Engineer: A binder for this site has to cover nonpolar side chains while accommodating the glutamates, amides and exposed backbone around them. The target is a DUF4242 domain-containing protein from Campylobacterales.

Its sequence, which may be a single domain of the protein, is: MTQLKNISNFVGMEFATFKLKEGITEETMLQIINEVDKNFLQKEEGFLGHCTLKGNDGVYADVAFATTQEKAQEICAKWMENDLALKYIELIDESSVNMTFWNRIK

The starting minibinder is: NNYPNGQKSPRQIALEAEIDQLAAQQTALLFKEMLGLLKLAKKPDVSEKDRAEIYQRIKELGAEYDQVLAEAKQAKADLAAAQ

The two are predicted to dock like this:
């Protein structure tokens, strides 16, 4: 959903890899993350864009771009307070999550 | 030193990156802990009292998360002031 040209000035990034819970389809994941983008992330100060990536062996990634790393981390914390974001989190195998934050240096 | 006024030196850039990376490691771990507690709170056999305690712990972890960010911001401000 997110337009990548909006990320031209990003300095902070969240990179999270995960697997879905057994029985959860990619279609369901995409439907819910699109709602999260439209109704939560787009409203957050410092949010520049988001994409969902598919890897091998059922691994997915969410990549979020922000004006600063602090903003990326602040937005991430607000997921715990957002009903749509919590609905998305329920689809994910919690034990599979590997989340890191990054600063742009070039 | 041949850095123009107002620009950060390579050393300041490197030190800020270290501050940011330490904060990022701490917040990522706190967030993962909160995810685990959310899973626990959603179990059908958890009592209302236990669920409330789990949500209180999630709130406490969120405050720790915010404190890590505040300390990183202060550390970078202190670094800039020492220039």
């Amino acid at each position: 959903m997110t337009q990548l040209k909006n990320i031209s000035n990003f300095v902070g990034m969240e990179f999270a890899t995960f697997k879905l819970k057994e029985g959860i389809t990619e279609e369901t994941m995409l439907q819910i993350i699109n709602e999260v983008d439209k109704n939560f992330l787009q409203k957050e100060e410092g949010f520049l864009g988001h994409c969902t990536l598919k890897g091998n062996d059922g691994v997915y990634a969410d990549v979020a771009f922000a004006t600063t790393q602090e903003k990326a981390q602040e937005i991430c914390a607000k997921w715990m307070e957002n009903d749509l974001a919590l609905k998305y989190i329920e689809l994910i195998d919690e034990s599979s999550v590997n989340m890191t934050f990054w600063n742009r240096i070039k | 030193n041949n850095y123009p006024n107002g620009q950060k030196s390579p050393r300041q850039i490197a030190l800020e990156a270290e501050i940011d990376q330490l904060a990022a490691q701490q917040t990522a771990l706190l967030f993962k802990e909160m995810l685990g507690l959310l899973k626990l709170a959603k179990k059908p056999d958890v009592s209302e009292k236990d669920r409330a305690e789990i949500y209180q712990r999630i709130k406490e972890l969120g405050a720790e998360y915010d404190q890590v960010l505040a300390e990183a911001k202060q550390a970078k401000a202190d670094l800039a002031a020492a220039q």

Analyst: Every structure and binding outcome here comes from a prediction model, and none is measured. Each swap is made on the current lead, the best design so far, and compared with it.

Engineer: What's the verdict on A24H?

Analyst: Unfavourable, with far weaker predicted binding. Ala24, in the binder's first helix, rests against Phe101 on a target strand. With histidine, the binder has no reliable placement, possibly because the ring needs more room than is available.

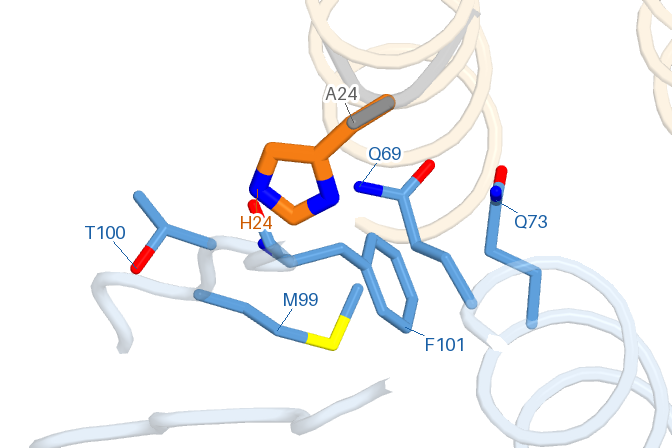
A24H laid onto the earlier design's pose near target Gln69, Gln73 and Phe101, with the old side chain gray, the new one orange and target residues blue. The close-ups each come from a single predicted structure, whose polar contacts are dashed; a bond that most other predictions lack is treated as absent in the text.

Engineer: Does F31Q impair binding to the target?

Analyst: Yes, predicted binding is severely impaired. The binder's Phe31, also in the first helix, nestles among target Cys76, Trp79, Met80 and Met99. Glutamine leaves the complex uncertain, and a polar amide is probably a poor match for that nonpolar cluster.

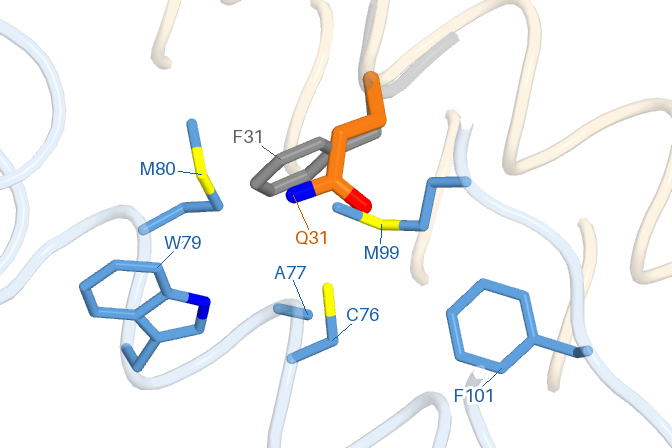
F31Q beside target Cys76, Trp79, Met80 and Met99.

Engineer: Tell me whether the A24E variant gains or loses affinity.

Analyst: It loses a great deal of predicted affinity, and no dependable arrangement emerges. Glutamate brings length and charge where alanine meets target Phe101. Like histidine, it is larger than alanine, which suggests a tight space.

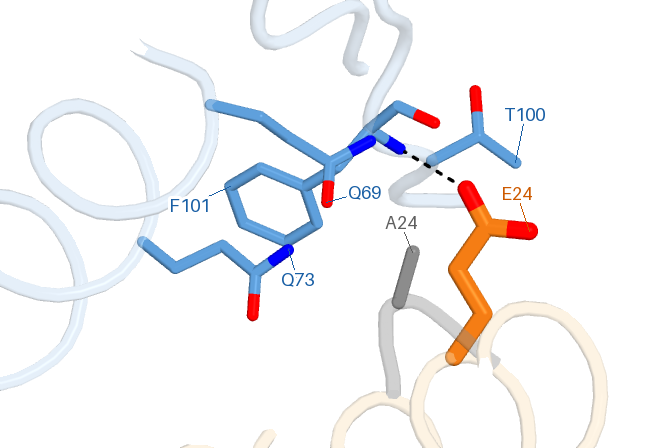
A24E near target Gln69, Gln73 and Phe101.

Engineer: Does A28Y confer improved recognition of the target?

Analyst: No, modelled recognition is about the same. Ala28 in the binder's first helix touches target Met99. Tyrosine keeps that contact, and also lies against target Asn98 and hydrogen-bonds to it. Elsewhere, binder Ile13 meets target Ile105, and binder Gln21 hydrogen-bonds to target Asn103. These additions bring no clear benefit, so the swap is not kept.

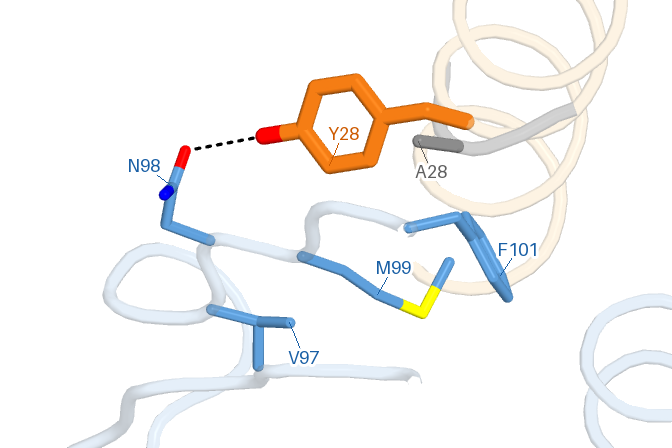
A28Y with target Val97, Asn98, Met99 and Phe101.

Engineer: Which direction does binding move with L35A?

Analyst: Sharply downward in the prediction. Leu35 reaches from the binder's first helix to target Met80, Ile89 and Val97. The alanine variant cannot be placed with confidence, and a methyl group is probably too short to span those hydrophobic residues.

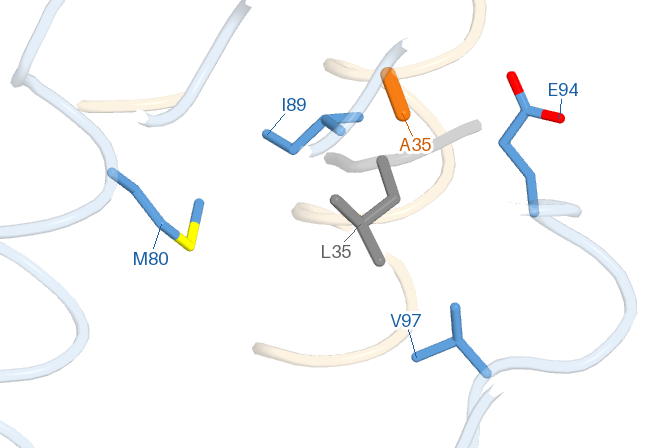
L35A facing target Met80, Ile89 and Val97.

Engineer: What's the verdict on F31V?

Analyst: Unfavourable, with much weaker computed binding and no settled geometry. Valine is nonpolar, but it likely lacks phenylalanine's reach toward target Trp79 and its neighbours. Its branching next to the backbone also suits a helix poorly.

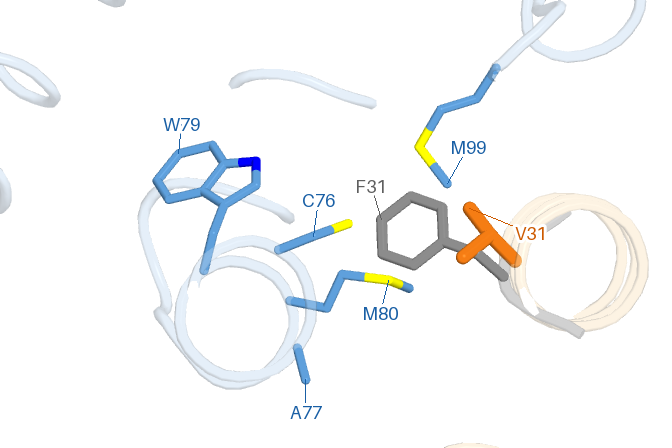
F31V beside target Cys76, Trp79, Met80 and Met99.

Engineer: Does L69N impair binding?

Analyst: Yes, binding is predicted to suffer badly. Leu69, in the binder's second helix, lies against target Gln73 and Glu74, whereas asparagine leaves the docking in doubt. Those polar target residues have methylene groups in their stems, which leucine may cover better than a small amide can.

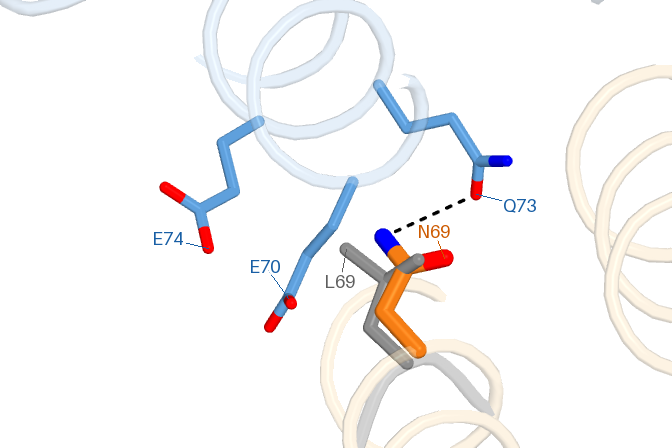
L69N near target Glu70, Gln73 and Glu74.

Engineer: Tell me whether A28L gains or loses affinity.

Analyst: It loses heavily in predicted affinity. Alanine's contact with target Met99 gives way to an ill-defined complex. Size alone can't be the reason, since tyrosine is tolerated, so leucine's branched shape may matter.

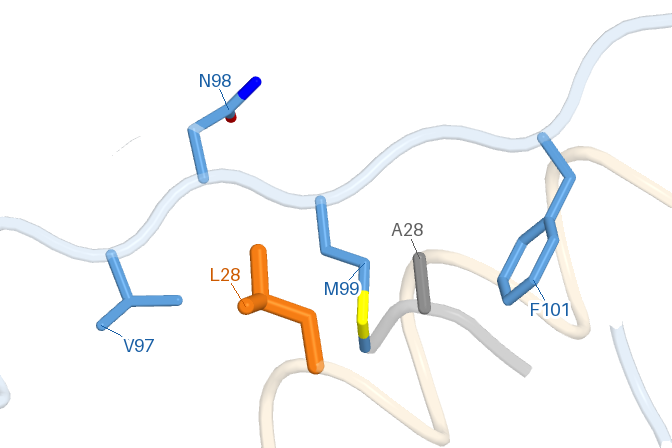
A28L with target Asn98, Met99 and Phe101.

Engineer: Does A28H improve recognition?

Analyst: No, modelled recognition worsens greatly, with no trustworthy placement against target Met99. Histidine may be unable to reproduce tyrosine's fit against target Asn98, but the contacts don't settle that. The starting design is still the current lead.

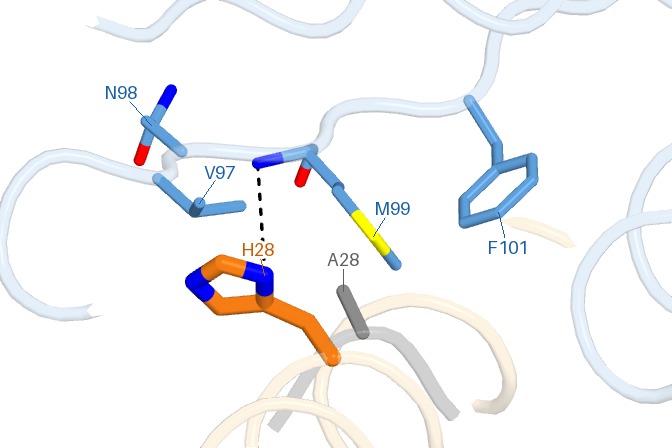
A28H with target Val97, Asn98, Met99 and Phe101.

Engineer: Which direction does binding move with K39A?

Analyst: Upward, as predicted for the complex, and this variant becomes the current lead. Lys39 in the binder's first helix has no steady partner on the target, while alanine sits against target Glu94. A compact, helix-friendly residue may settle there more easily than a mobile lysine, despite the lysine's complementary charge.

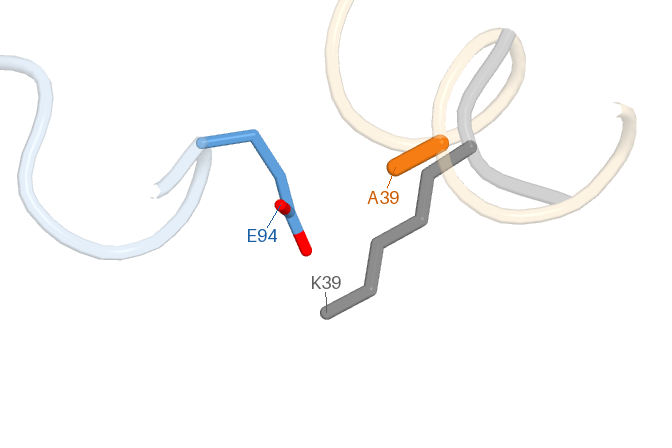
K39A next to target Glu94.

Engineer: What's the verdict on A39I?

Analyst: Unfavourable, with far weaker binding expected. Alanine touches target Glu94, but isoleucine yields no convincing complex. Its bulk close to the backbone may crowd a spot that alanine fits and lysine can bend away from. The binder keeps Ala39.

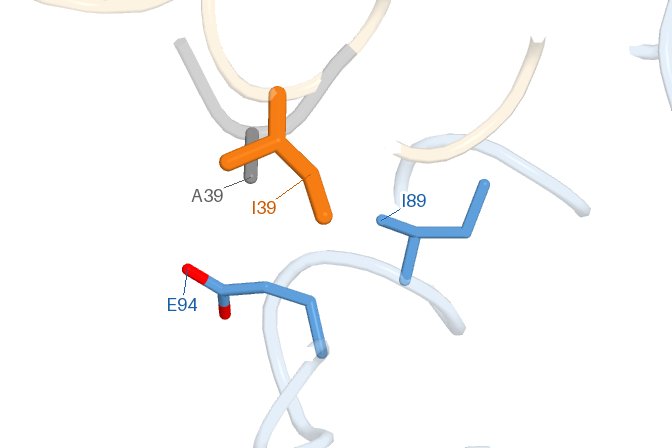
A39I near target Ile89 and Glu94.

Engineer: Does L35R impair binding?

Analyst: Yes, predicted binding is greatly impaired, and the binder's position becomes uncertain. Arginine would put a charge where leucine meets target Met80, Ile89 and Val97. Taken with the alanine result, this suggests the position needs both bulk and nonpolar character.

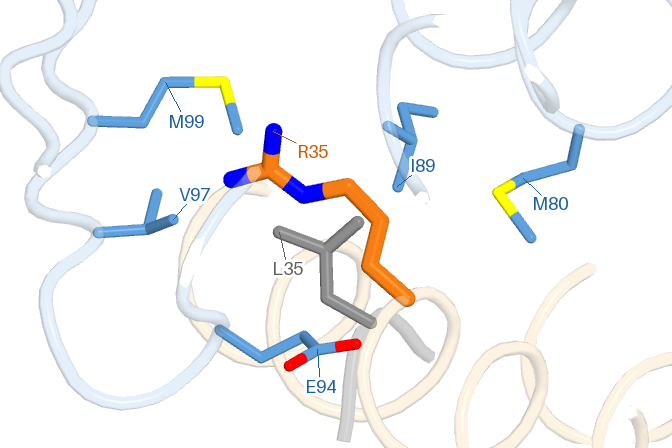
L35R facing target Met80, Ile89, Glu94 and Val97.

Engineer: Tell me whether Y65F gains or loses affinity.

Analyst: It loses predicted affinity. Tyr65 in the binder's second helix leans on target Gln73 and Ala77 and hydrogen-bonds to the Gln73 backbone. Phenylalanine touches both and adds target Cys76, while binder Lys73 gains a salt bridge to target Glu70. Those gains apparently don't repay the loss of the hydroxyl's bond, so tyrosine stays.

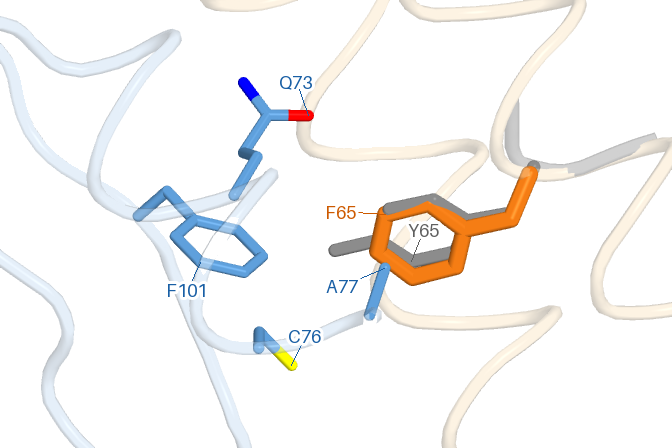
Y65F beside target Gln73, Cys76 and Ala77.

Engineer: Does D66Y confer improved recognition?

Analyst: Yes, modelled recognition improves. Asp66 in the binder's second helix makes no lasting contact, whereas tyrosine covers target Ala77 and hydrogen-bonds to target Glu81. The extra reach, and perhaps the removal of a negative charge near glutamates, seems to outweigh a lost hydrogen bond between binder Asp20 and target Asn103. The current lead is now K39A/D66Y.

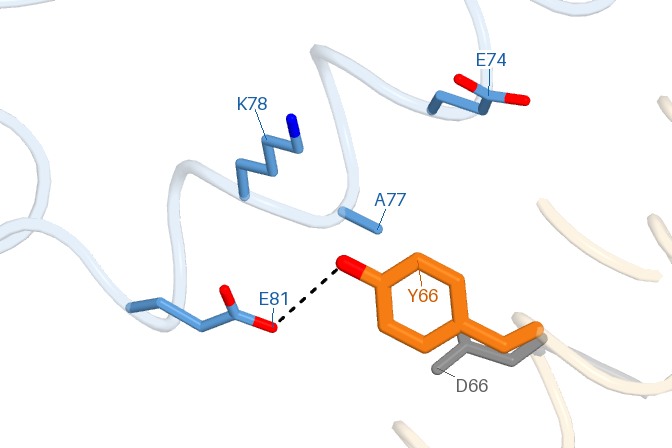
D66Y with target Glu74, Ala77, Lys78 and Glu81.

Engineer: Which direction does binding move with F31Y?

Analyst: Steeply downward in the prediction. Tyrosine retains phenylalanine's contacts with target Cys76, Met80 and Met99 but loses Trp79. Binder Asp20 also parts from target Gln69, and binder Lys76 loses its salt bridge to target Glu70. Accommodating a hydroxyl in nonpolar surroundings may shift the whole binder.

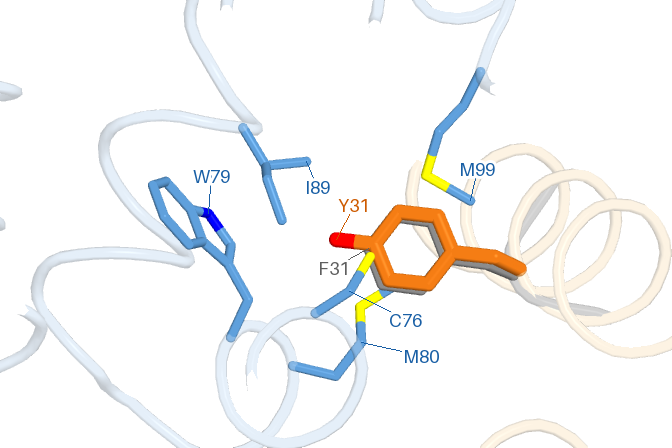
F31Y among target Cys76, Trp79, Met80, Ile89 and Met99.

Engineer: What's the verdict on A24G?

Analyst: Favourable: predicted binding improves. Alanine rests on target Phe101, while glycine only grazes it and target Gln69 and Gln73. New hydrogen bonds appear nearby, from the backbone of binder Ala17 to target Asn103, from the backbone of binder Asp20 to target Gln73, and from binder Gln21 to the backbone of target Phe101. Glycine usually costs helix stability, but removing the methyl may allow a closer approach. The current lead becomes A24G/K39A/D66Y.

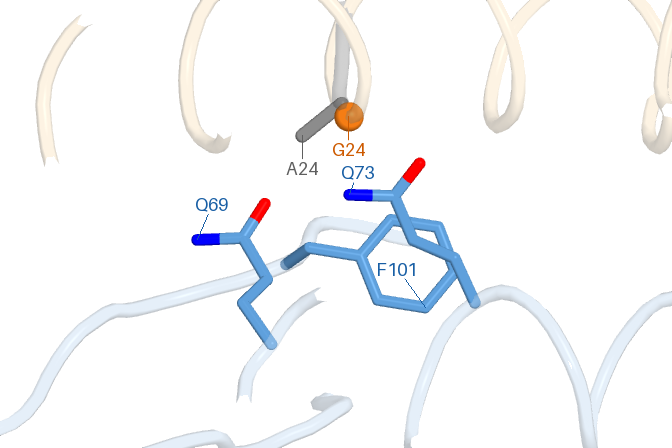
A24G near target Gln69, Gln73 and Phe101.

Engineer: Does F31Q impair binding when made on this lead?

Analyst: Yes, predicted binding is impaired, though less drastically than on the starting design. Glutamine still meets target Cys76, Met80 and Met99 but misses Trp79, and binder Leu35 loses touch with target Met80. The swaps already carried may together cushion the loss of the ring, but phenylalanine stays.

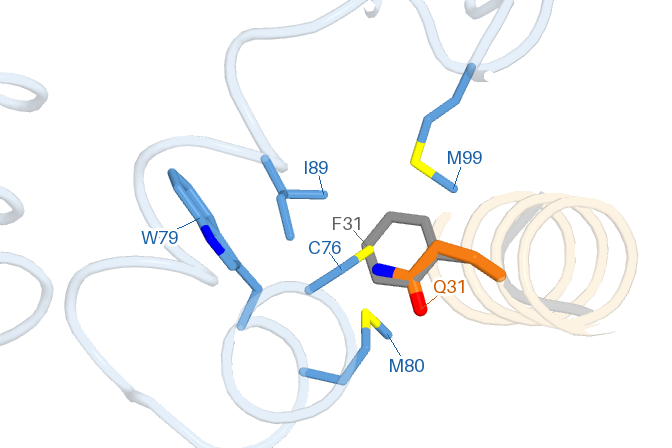
F31Q among target Cys76, Trp79, Met80, Ile89 and Met99.

Engineer: Tell me whether K32F gains or loses affinity.

Analyst: It loses predicted affinity by a wide margin. Lys32 in the binder's first helix hydrogen-bonds to the backbone of Val97 in a target loop. Phenylalanine's ring can't make that bond and only brushes target Glu94 and Val97. Binder Ala17, Gln21 and Thr27 also lose their hydrogen bonds to target Asn103, Gln69 and Gln73, respectively, so the lysine may help align the helix.

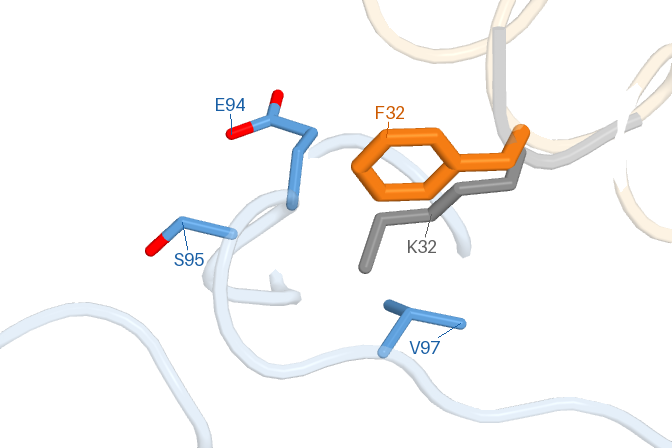
K32F near target Glu94, Ser95 and Val97.

Engineer: Which design comes out best overall?

Analyst: A24G/K39A/D66Y. It is predicted to bind far better than the start, with a confidently modelled interface.

Its sequence is: NNYPNGQKSPRQIALEAEIDQLAGQQTALLFKEMLGLLALAKKPDVSEKDRAEIYQRIKELGAEYYQVLAEAKQAKADLAAAQ

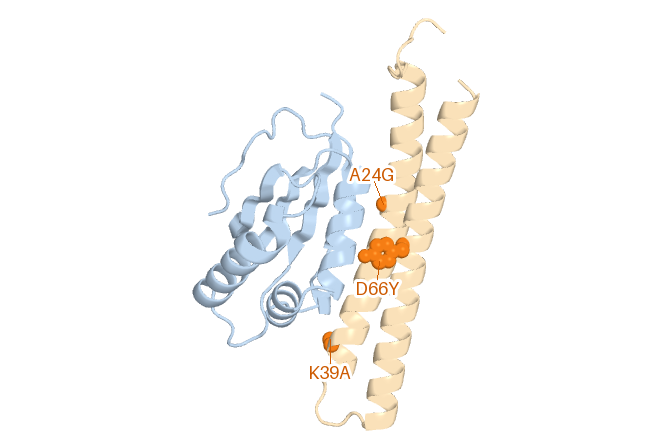
The whole final complex, with the target pale blue, the binder pale orange and the side chains that differ from the start as orange spheres.

Engineer: What does this target want from a binder?

Analyst: The predictions favour a nonpolar centre on the binder's first helix. Phe31 supplies a plain aromatic ring for target Cys76, Trp79, Met80 and Met99, and Leu35 supplies aliphatic bulk for target Met80, Ile89 and Val97. Binder Met34 and Leu38 also cover target Met80, though no trial tests them.

Around that centre, they favour donors to the target backbone at binder Lys32 and Tyr65, along with binder Tyr66 reaching target Ala77 and Glu81, and binder Leu69 against target Gln73 and Glu74. The final model also has salt bridges, likewise untested, from binder Lys42 to target Glu90 and from binder Lys73 and Lys76 to target Glu70. Small residues do best at two binder positions: glycine at 24 and alanine at 39.

Within the binder, the predictions argue against larger side chains at 24, isoleucine at 39, and leucine or histidine at 28, where alanine and tyrosine fare about equally. They also disfavour shrinking or adding polarity at 31 and 35, a small amide at 69, and trading the hydrogen bonds at 32 or 65 for phenylalanine.